# Fitting a minibinder to a Bacteroidota phosphoribosyltransferase

The binder covers a surface made up of an exposed strand edge and a hydrophobic patch bordered by charged residues. It belongs to a predicted phosphoribosyltransferase from Bacteroidota, and the 63-residue minibinder meets it with a short strand, a loop and two helices. All structures and binding changes here are computed, not measured.

Target sequence: MFTNRSEAGRMLATRLRKYKNIPGVVLAVPRGGVPVAYEIAKELNIPLEVILVKKLGHPNNKEYAIGAVGLKDSFVLPHENVTQHYIETEIANIRERLKEMQISFMGDKEPQNLTGKTVILVDDGIATGNTILGTVQVLRKSQPYKIVLAVPVASQSAVEKLEPFVEEMVILLCPESFRSVGLFYSDFSQVSDEEVIHYLDKLNALKKIS

Starting binder: MRVIIRRRNLTNDEDLEKAAVKLFRAAQSAAASGTPEQRREAERAVKRAIAEARRRRRESRRR

Predicted starting complex, target first:
């Protein structure tokens, strides 16, 4: 049981000290991953960014993902009865919304070039692993040096799905009984966009004080 | 507490990428399944895809 996301992030950060000062980036799954990732980025003295990835829904059932779309890259399943026109149009629509979110969170800052870097992917917890699996596949398109998945809590089934596809996993709790991420936190209040922006600004200010 | 440490770079591993595609498809089918029979089939496909991914990962290890 964690008190809150910041406590969980500090505990994760101690497990990741071997990555201190490396050429890398901490990528937070918004919004809940951000307070966790802030503590890690602060401890490791490497940049923090928000990773913006949305699922690409089937035209006849949007809850059925046929891929995942990031700002630059996408990953699409082979699918019968889905036109290339639909795929291209929907990717463009999704990217327009992702660009708006990027500006909202990061302003005019350019995203880090992930090629050749250690990526530390962070969320506040993983239930099914399906969204994270899609995110990892999108990240691979940027050819990072390695992907490290770091979360305070994950289900055993999520770990089984994800373990083959990342270079490292750091997980504080992997319980046999898993109902929801929030049950492992005393305080699991929703994280607002303003809080996300605050954490990002706070980290930037710390780097300028030395 | 669980820590899993791997040391091999996975970038540009086409066979592992194909295994990830198969797993993603199976997992989406399991999440969307309507009937108990369809769900059981999708869950078996997820388990097979995980096993294949683990086998591919072991064959690619450097250390």

Each trial makes replacements in the working design, the best binder so far, and is judged against it.

## 1. Ala32Val

Q: What does Ala32Val do to affinity for the target?

A: It raises predicted affinity and is carried forward. On the binder's first helix, Ala32 rests against target Tyr64. Valine keeps that contact and also reaches target Glu63, so its branched side chain probably covers this loop more fully.

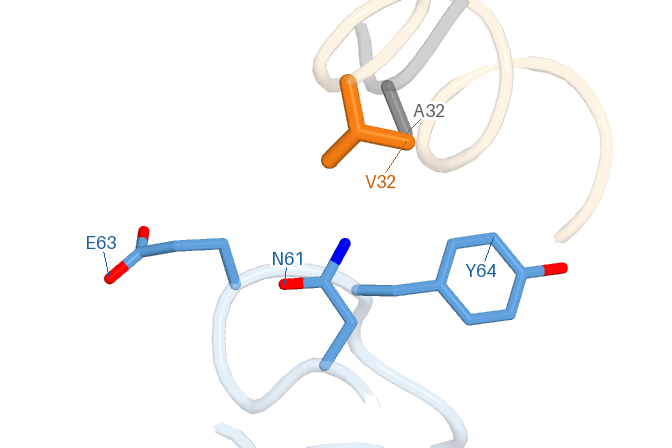
Ala32Val beside target Asn61, Glu63 and Tyr64, with the old side chain gray, the new one orange and target residues blue. Only one of the repeated predictions is pictured each time, with dashes for its possible hydrogen bonds; the text goes by what most predictions agree on, which may be fewer bonds.

## 2. Leu23Phe/Arg57Gln

Q: Does Leu23Phe/Arg57Gln strengthen or weaken the complex?

A: It greatly weakens the modelled complex and is dropped. In the first helix, Leu23 nestles among target Leu133, Lys161 and Phe165; in the second, Arg57 hydrogen-bonds to the backbone of target Pro164 and Val166. The variant cannot be placed reliably. Phenylalanine may crowd the leucine's site, but either replacement could be responsible.

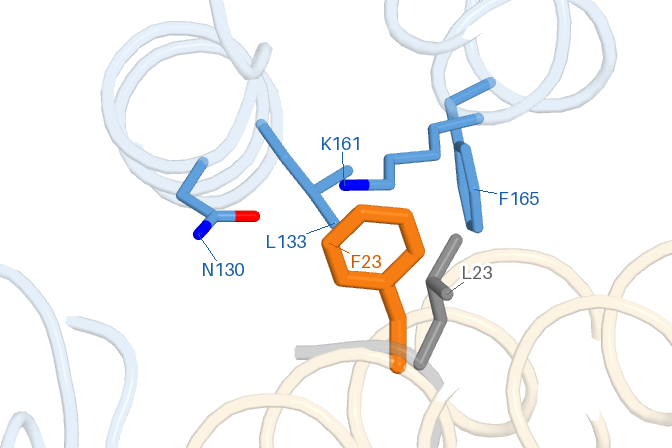
Leu23Phe with target Asn130, Leu133, Lys161 and Phe165.

## 3. Val21Ala/Arg57Leu

Q: Is Val21Ala/Arg57Leu worth synthesizing for tighter binding?

A: Likely so: predicted binding improves, and both replacements join the working design. Binder position 21 gives up packing against target Phe75 and Leu77 and gains a backbone hydrogen bond to Gln137. Leu57 trades arginine's hydrogen bonds for nonpolar contact with target Pro164, whose ring plausibly suits leucine. Neither replacement can be credited alone.

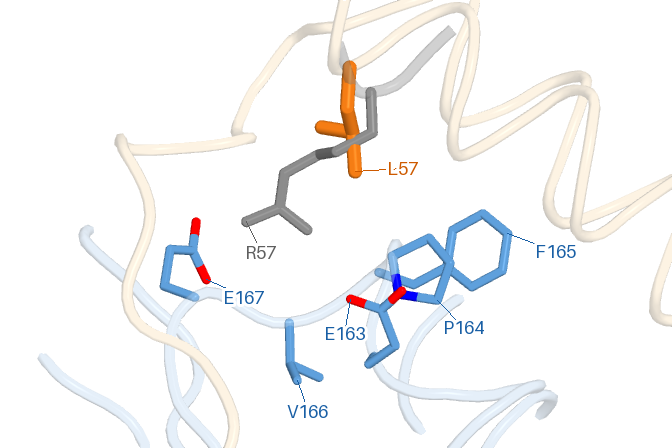
Arg57Leu with target Glu163 through Glu167.

## 4. Arg7His/Asn9Val/Gln28Tyr

Q: Should Arg7His/Asn9Val/Gln28Tyr bind worse than the working design?

A: Yes, it is expected to, and it is set aside. In the binder's loop, His7 preserves a backbone bond with target Glu167, but nonpolar Val9 loses the hydrogen bond to target Tyr145. On the first helix, Tyr28 reaches target Lys55 and Asn130 while losing contact with Tyr64 and the bond to Ala65. Binder Ile4 also loses its backbone bond to target Met169. The missing hydrogen bonds may explain the decline.

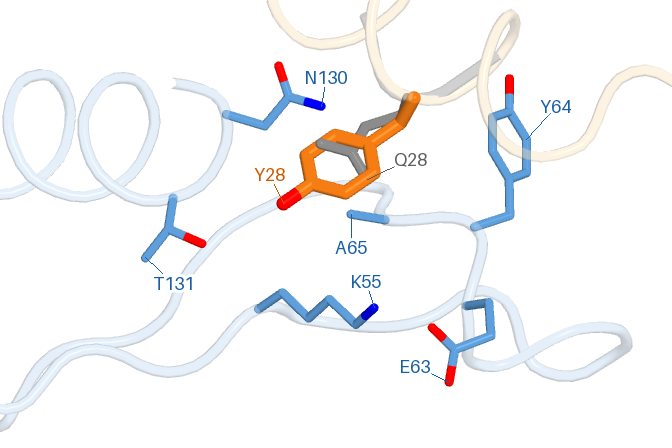
Gln28Tyr with target Lys55, Tyr64, Ala65 and Asn130.

## 5. Met1Gln/Arg25Phe

Q: Any binding benefit from Met1Gln/Arg25Phe?

A: None; the pair is a predicted liability and is discarded. The binder's Met1 lies against target Arg15 and Leu172, which glutamine only grazes. Phe25 makes contact with target Tyr64, Leu77 and His79, but its ring cannot supply arginine's hydrogen bonds to His79 and the Pro78 backbone. Either loss could matter.

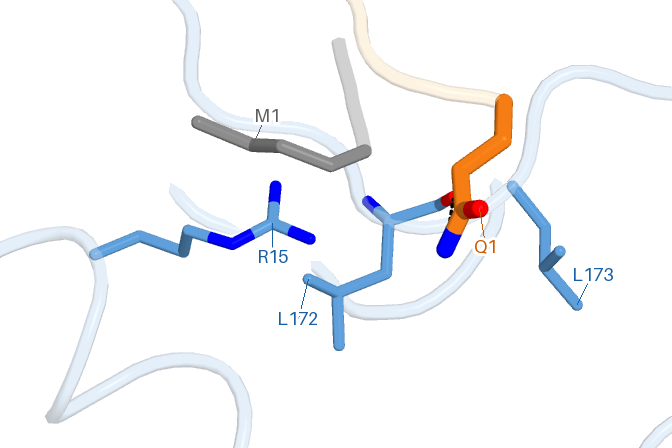
Met1Gln near target Arg15, Leu172 and Leu173, with the old binder laid onto the new pose.

## 6. Val3Gly/Ile50Arg

Q: Does Val3Gly/Ile50Arg strengthen the binder's hold?

A: No, computed binding weakens, so the working design stands. On the second helix, Arg50 retains isoleucine's contacts with target Glu160 and Lys161 and adds a salt bridge to Glu160. Binder position 3 only brushes target Met169 either way. These contacts do not explain the result, though glycine may loosen the strand, and binder Gln28 loses its bond to target Ala65.

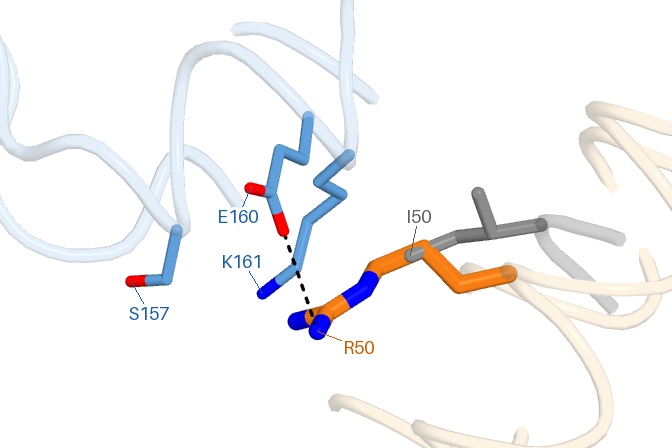
Ile50Arg with target Ser157, Glu160 and Lys161.

## 7. Leu10Phe/Thr11Lys/Val46Leu

Q: What happens to affinity with Leu10Phe/Thr11Lys/Val46Leu?

A: Predicted affinity falls sharply, and nothing is kept. Phe10 lacks leucine's backbone bond to target Glu167, and Lys11 abandons threonine's contacts with target Gln143 and Pro144. The binder's neighboring Asn9 and Asn12 lose hydrogen bonds too, while its Ile4 switches backbone partners from target Met169 to Ile171. Leu46 gains packing against target Lys161, but the bulkier loop residues may push both loop and strand out of position.

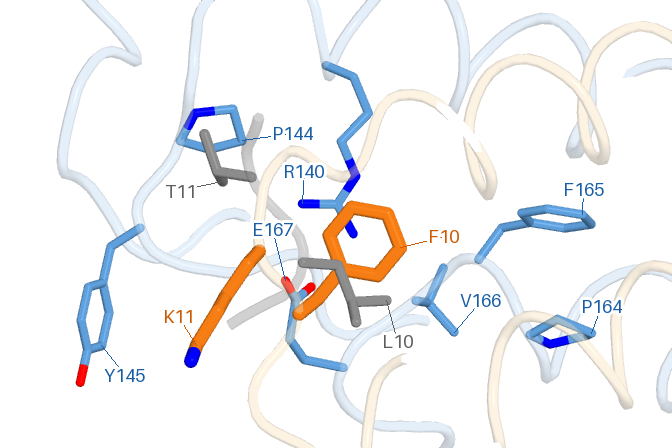
Leu10Phe/Thr11Lys with target Arg140, Pro144, Phe165 and Glu167.

## 8. Ala27Leu/Gln28Glu/Arg54Glu

Q: Does Ala27Leu/Gln28Glu/Arg54Glu make the complex stronger or weaker?

A: Weaker, by prediction, so the set is dropped. Leu27 sits more closely against target Asn130 and Lys161 than alanine does, and Glu28 adds a salt bridge to target Lys55. However, binder position 54 exchanges a salt bridge with target Glu163 for a meeting of negative charges. Repulsion is a plausible cause, though it is not tested alone.

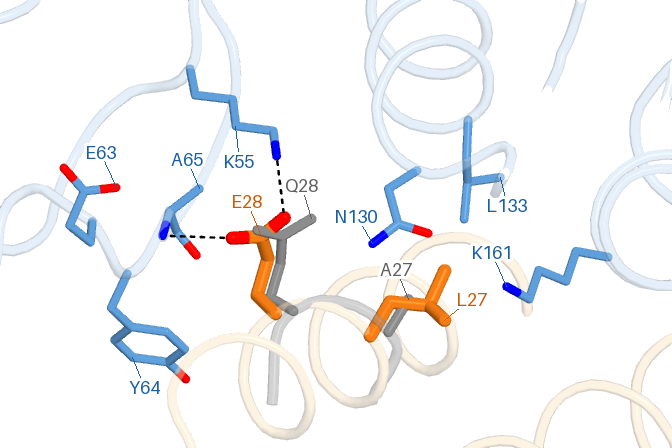
Ala27Leu/Gln28Glu with target Lys55, Tyr64, Asn130 and Lys161.

## 9. Phe24Ala

Q: Is Phe24Ala worth making if the goal is tighter binding?

A: No, it is predicted to bind far worse, and phenylalanine stays. From the first helix, the ring fills a pocket lined by target Ala65, Gly67, Phe75, Leu77, Leu133 and Gly134. With alanine, no trustworthy binding arrangement emerges. A methyl group presumably leaves this hydrophobic pocket largely empty, removing an anchor.

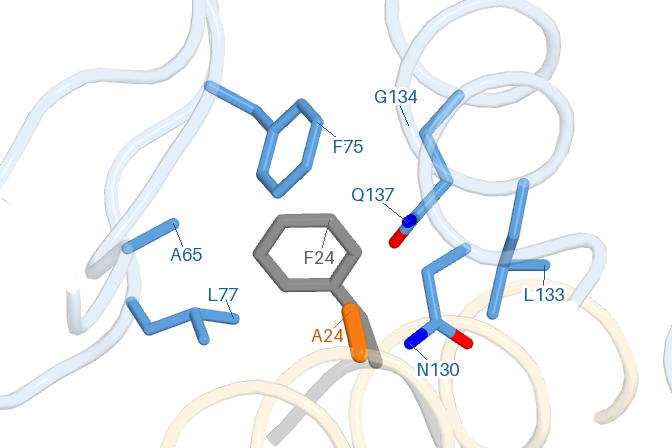
Phe24Ala laid onto the earlier design's pose, with target Ala65, Phe75, Leu77 and Leu133.

## 10. Arg54Trp

Q: Should Arg54Trp bind the target worse than the working design?

A: No, predicted binding is about the same, and arginine remains. Tryptophan replaces the salt bridge to target Glu163 with packing against Glu163 and Pro164. Its broad ring may recover roughly what the lost charge attraction provides.

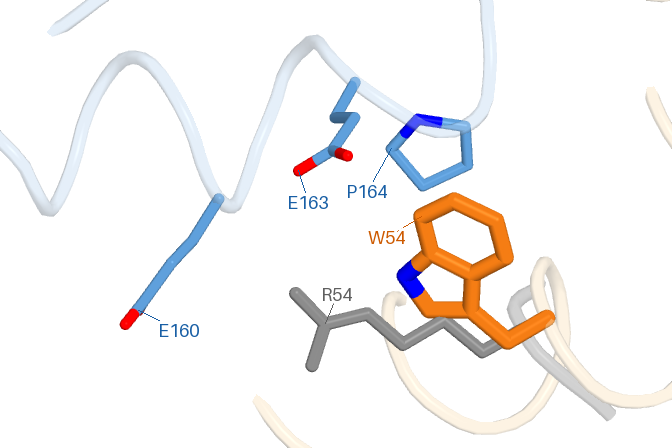
Arg54Trp with target Glu160, Glu163 and Pro164.

## 11. Met1Gln/Thr11Ile/Leu23Gln

Q: Does Met1Gln/Thr11Ile/Leu23Gln bring any binding benefit?

A: None; it is a large predicted liability and is rejected. Its placement is too uncertain to describe new contacts. Glutamine puts a polar amide where binder Leu23 meets target Leu133 and Phe165, isoleucine removes Thr11's hydroxyl near target Pro144, and Met1's packing against target Leu172 is at risk. Both variants that alter Leu23 fare very poorly, which suggests a sensitive position without isolating it.

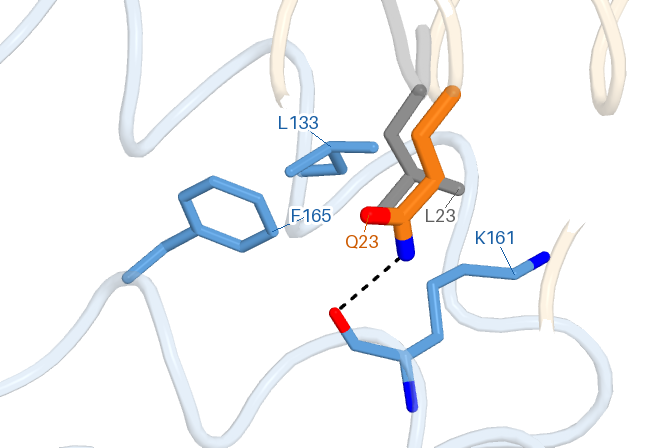
Leu23Gln with target Leu133, Lys161 and Phe165.

## 12. Ala21Val/Gln28Glu/Glu43Asp

Q: Does Ala21Val/Gln28Glu/Glu43Asp tighten the binder's grip?

A: No, modelled binding stays roughly level, and the working design is unchanged. Val21 regains contact with target Leu77 but loses the bond to Gln137. Glu28 again pairs with target Lys55, while binder position 43 makes no lasting contact in either form. Gains and losses may cancel.

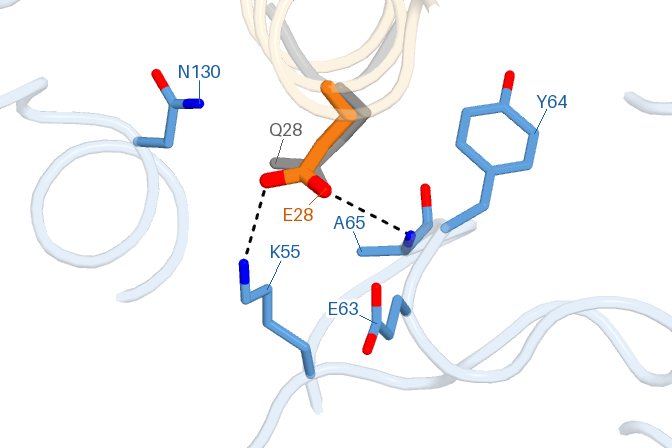
Gln28Glu with target Lys55, Tyr64 and Ala65.

## 13. Ile5Arg/Gln28Glu/Ser33Ala

Q: What does Ile5Arg/Gln28Glu/Ser33Ala do to affinity?

A: It raises computed affinity, and all three replacements are carried forward. On the strand, Arg5 keeps isoleucine's packing against target Glu168 and adds a salt bridge, despite the target's positive Lys18 nearby. Glu28 bridges to target Lys55 while preserving glutamine's contacts with Tyr64 and Ala65. Neither serine nor alanine at binder position 33 engages the target consistently. Better charge matching is a reasonable inference, but the gain belongs to the set.

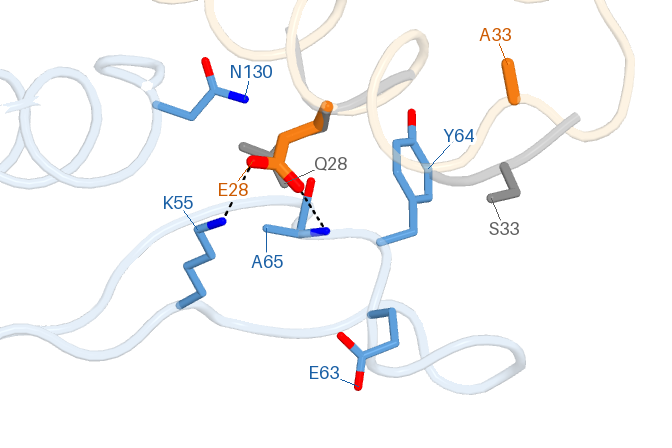
Gln28Glu/Ser33Ala with target Lys55, Glu63, Tyr64 and Ala65.

## 14. Ser29Glu

Q: Does Ser29Glu strengthen or weaken the complex?

A: It is predicted to do neither, so serine stays. On the first helix, Ser29 merely skims target Tyr64, whereas glutamate leans against it and forms a hydrogen bond. The cost of restraining a flexible, well-hydrated side chain may offset that contact.

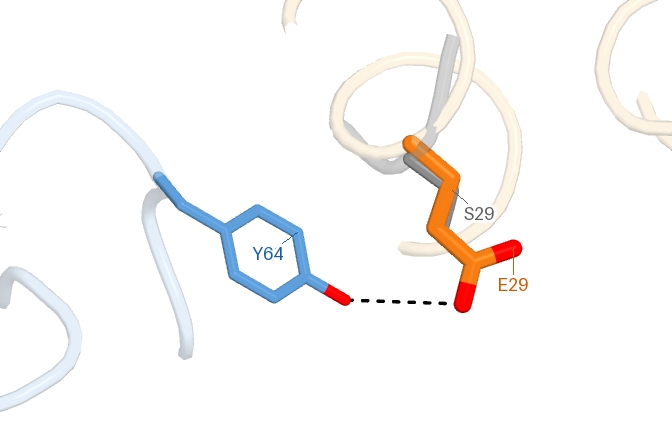
Ser29Glu with target Tyr64.

## 15. Met1Val/Arg2Lys

Q: Is Met1Val/Arg2Lys worth synthesizing to gain affinity?

A: Probably not; predicted binding looks unchanged, and the pair is not adopted. Like methionine, Val1 rests against target Arg15 and Leu172; like arginine, Lys2 meets target Cys174. Backbone bonds to target Leu172 and Ile171 persist, suggesting that similar side chains serve equally well here.

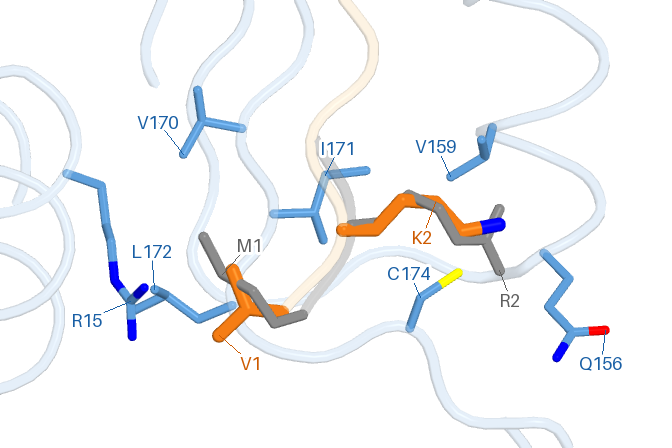
Met1Val/Arg2Lys with target Arg15, Ile171, Leu172 and Cys174.

## What the target wants from a binder

The best design comes from trial 13. It carries Ile5Arg/Val21Ala/Gln28Glu/Ala32Val/Ser33Ala/Arg57Leu and is predicted to bind far better than the start, with a confidently modelled interface.

Final binder: MRVIRRRRNLTNDEDLEKAAAKLFRAAESAAVAGTPEQRREAERAVKRAIAEARRRLRESRRR

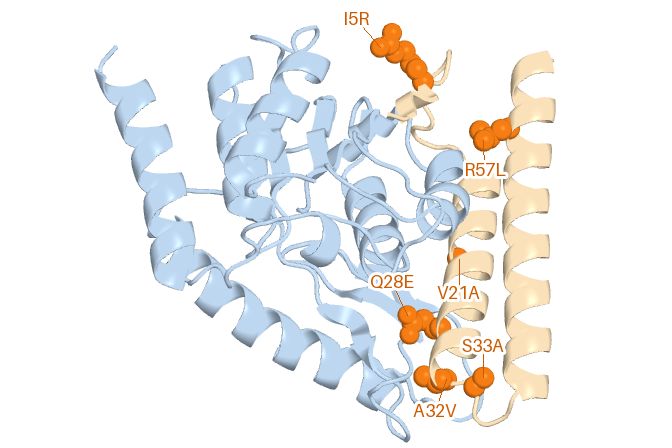
The final complex, with the target pale blue, the binder pale orange and side chains that differ from the start as orange spheres.

The predictions favor a hydrophobic center, with binder Phe24 filling its pocket and, less certainly, Leu23 against target Leu133 and Phe165. They also favor a strand paired with the target's edge from Glu167 to Leu172, a nonpolar first residue, and a loop that retains binder Asn9, Leu10 and Thr11.

At the rim, valine at binder position 32 is the only gain shown by a lone replacement. Small Ala21, nonpolar Leu57, and Arg5 and Glu28 opposite complementary charges are favored as parts of sets. Binder position 54 accepts arginine or tryptophan.

The clearest change to avoid is cutting Phe24 down to alanine. Combined replacements also argue against an aromatic or polar residue at binder position 23, a negative charge facing target Glu163, glycine in the strand, and the loss of hydrogen bonds from the loop or Arg25. An added contact alone does not ensure better predicted binding.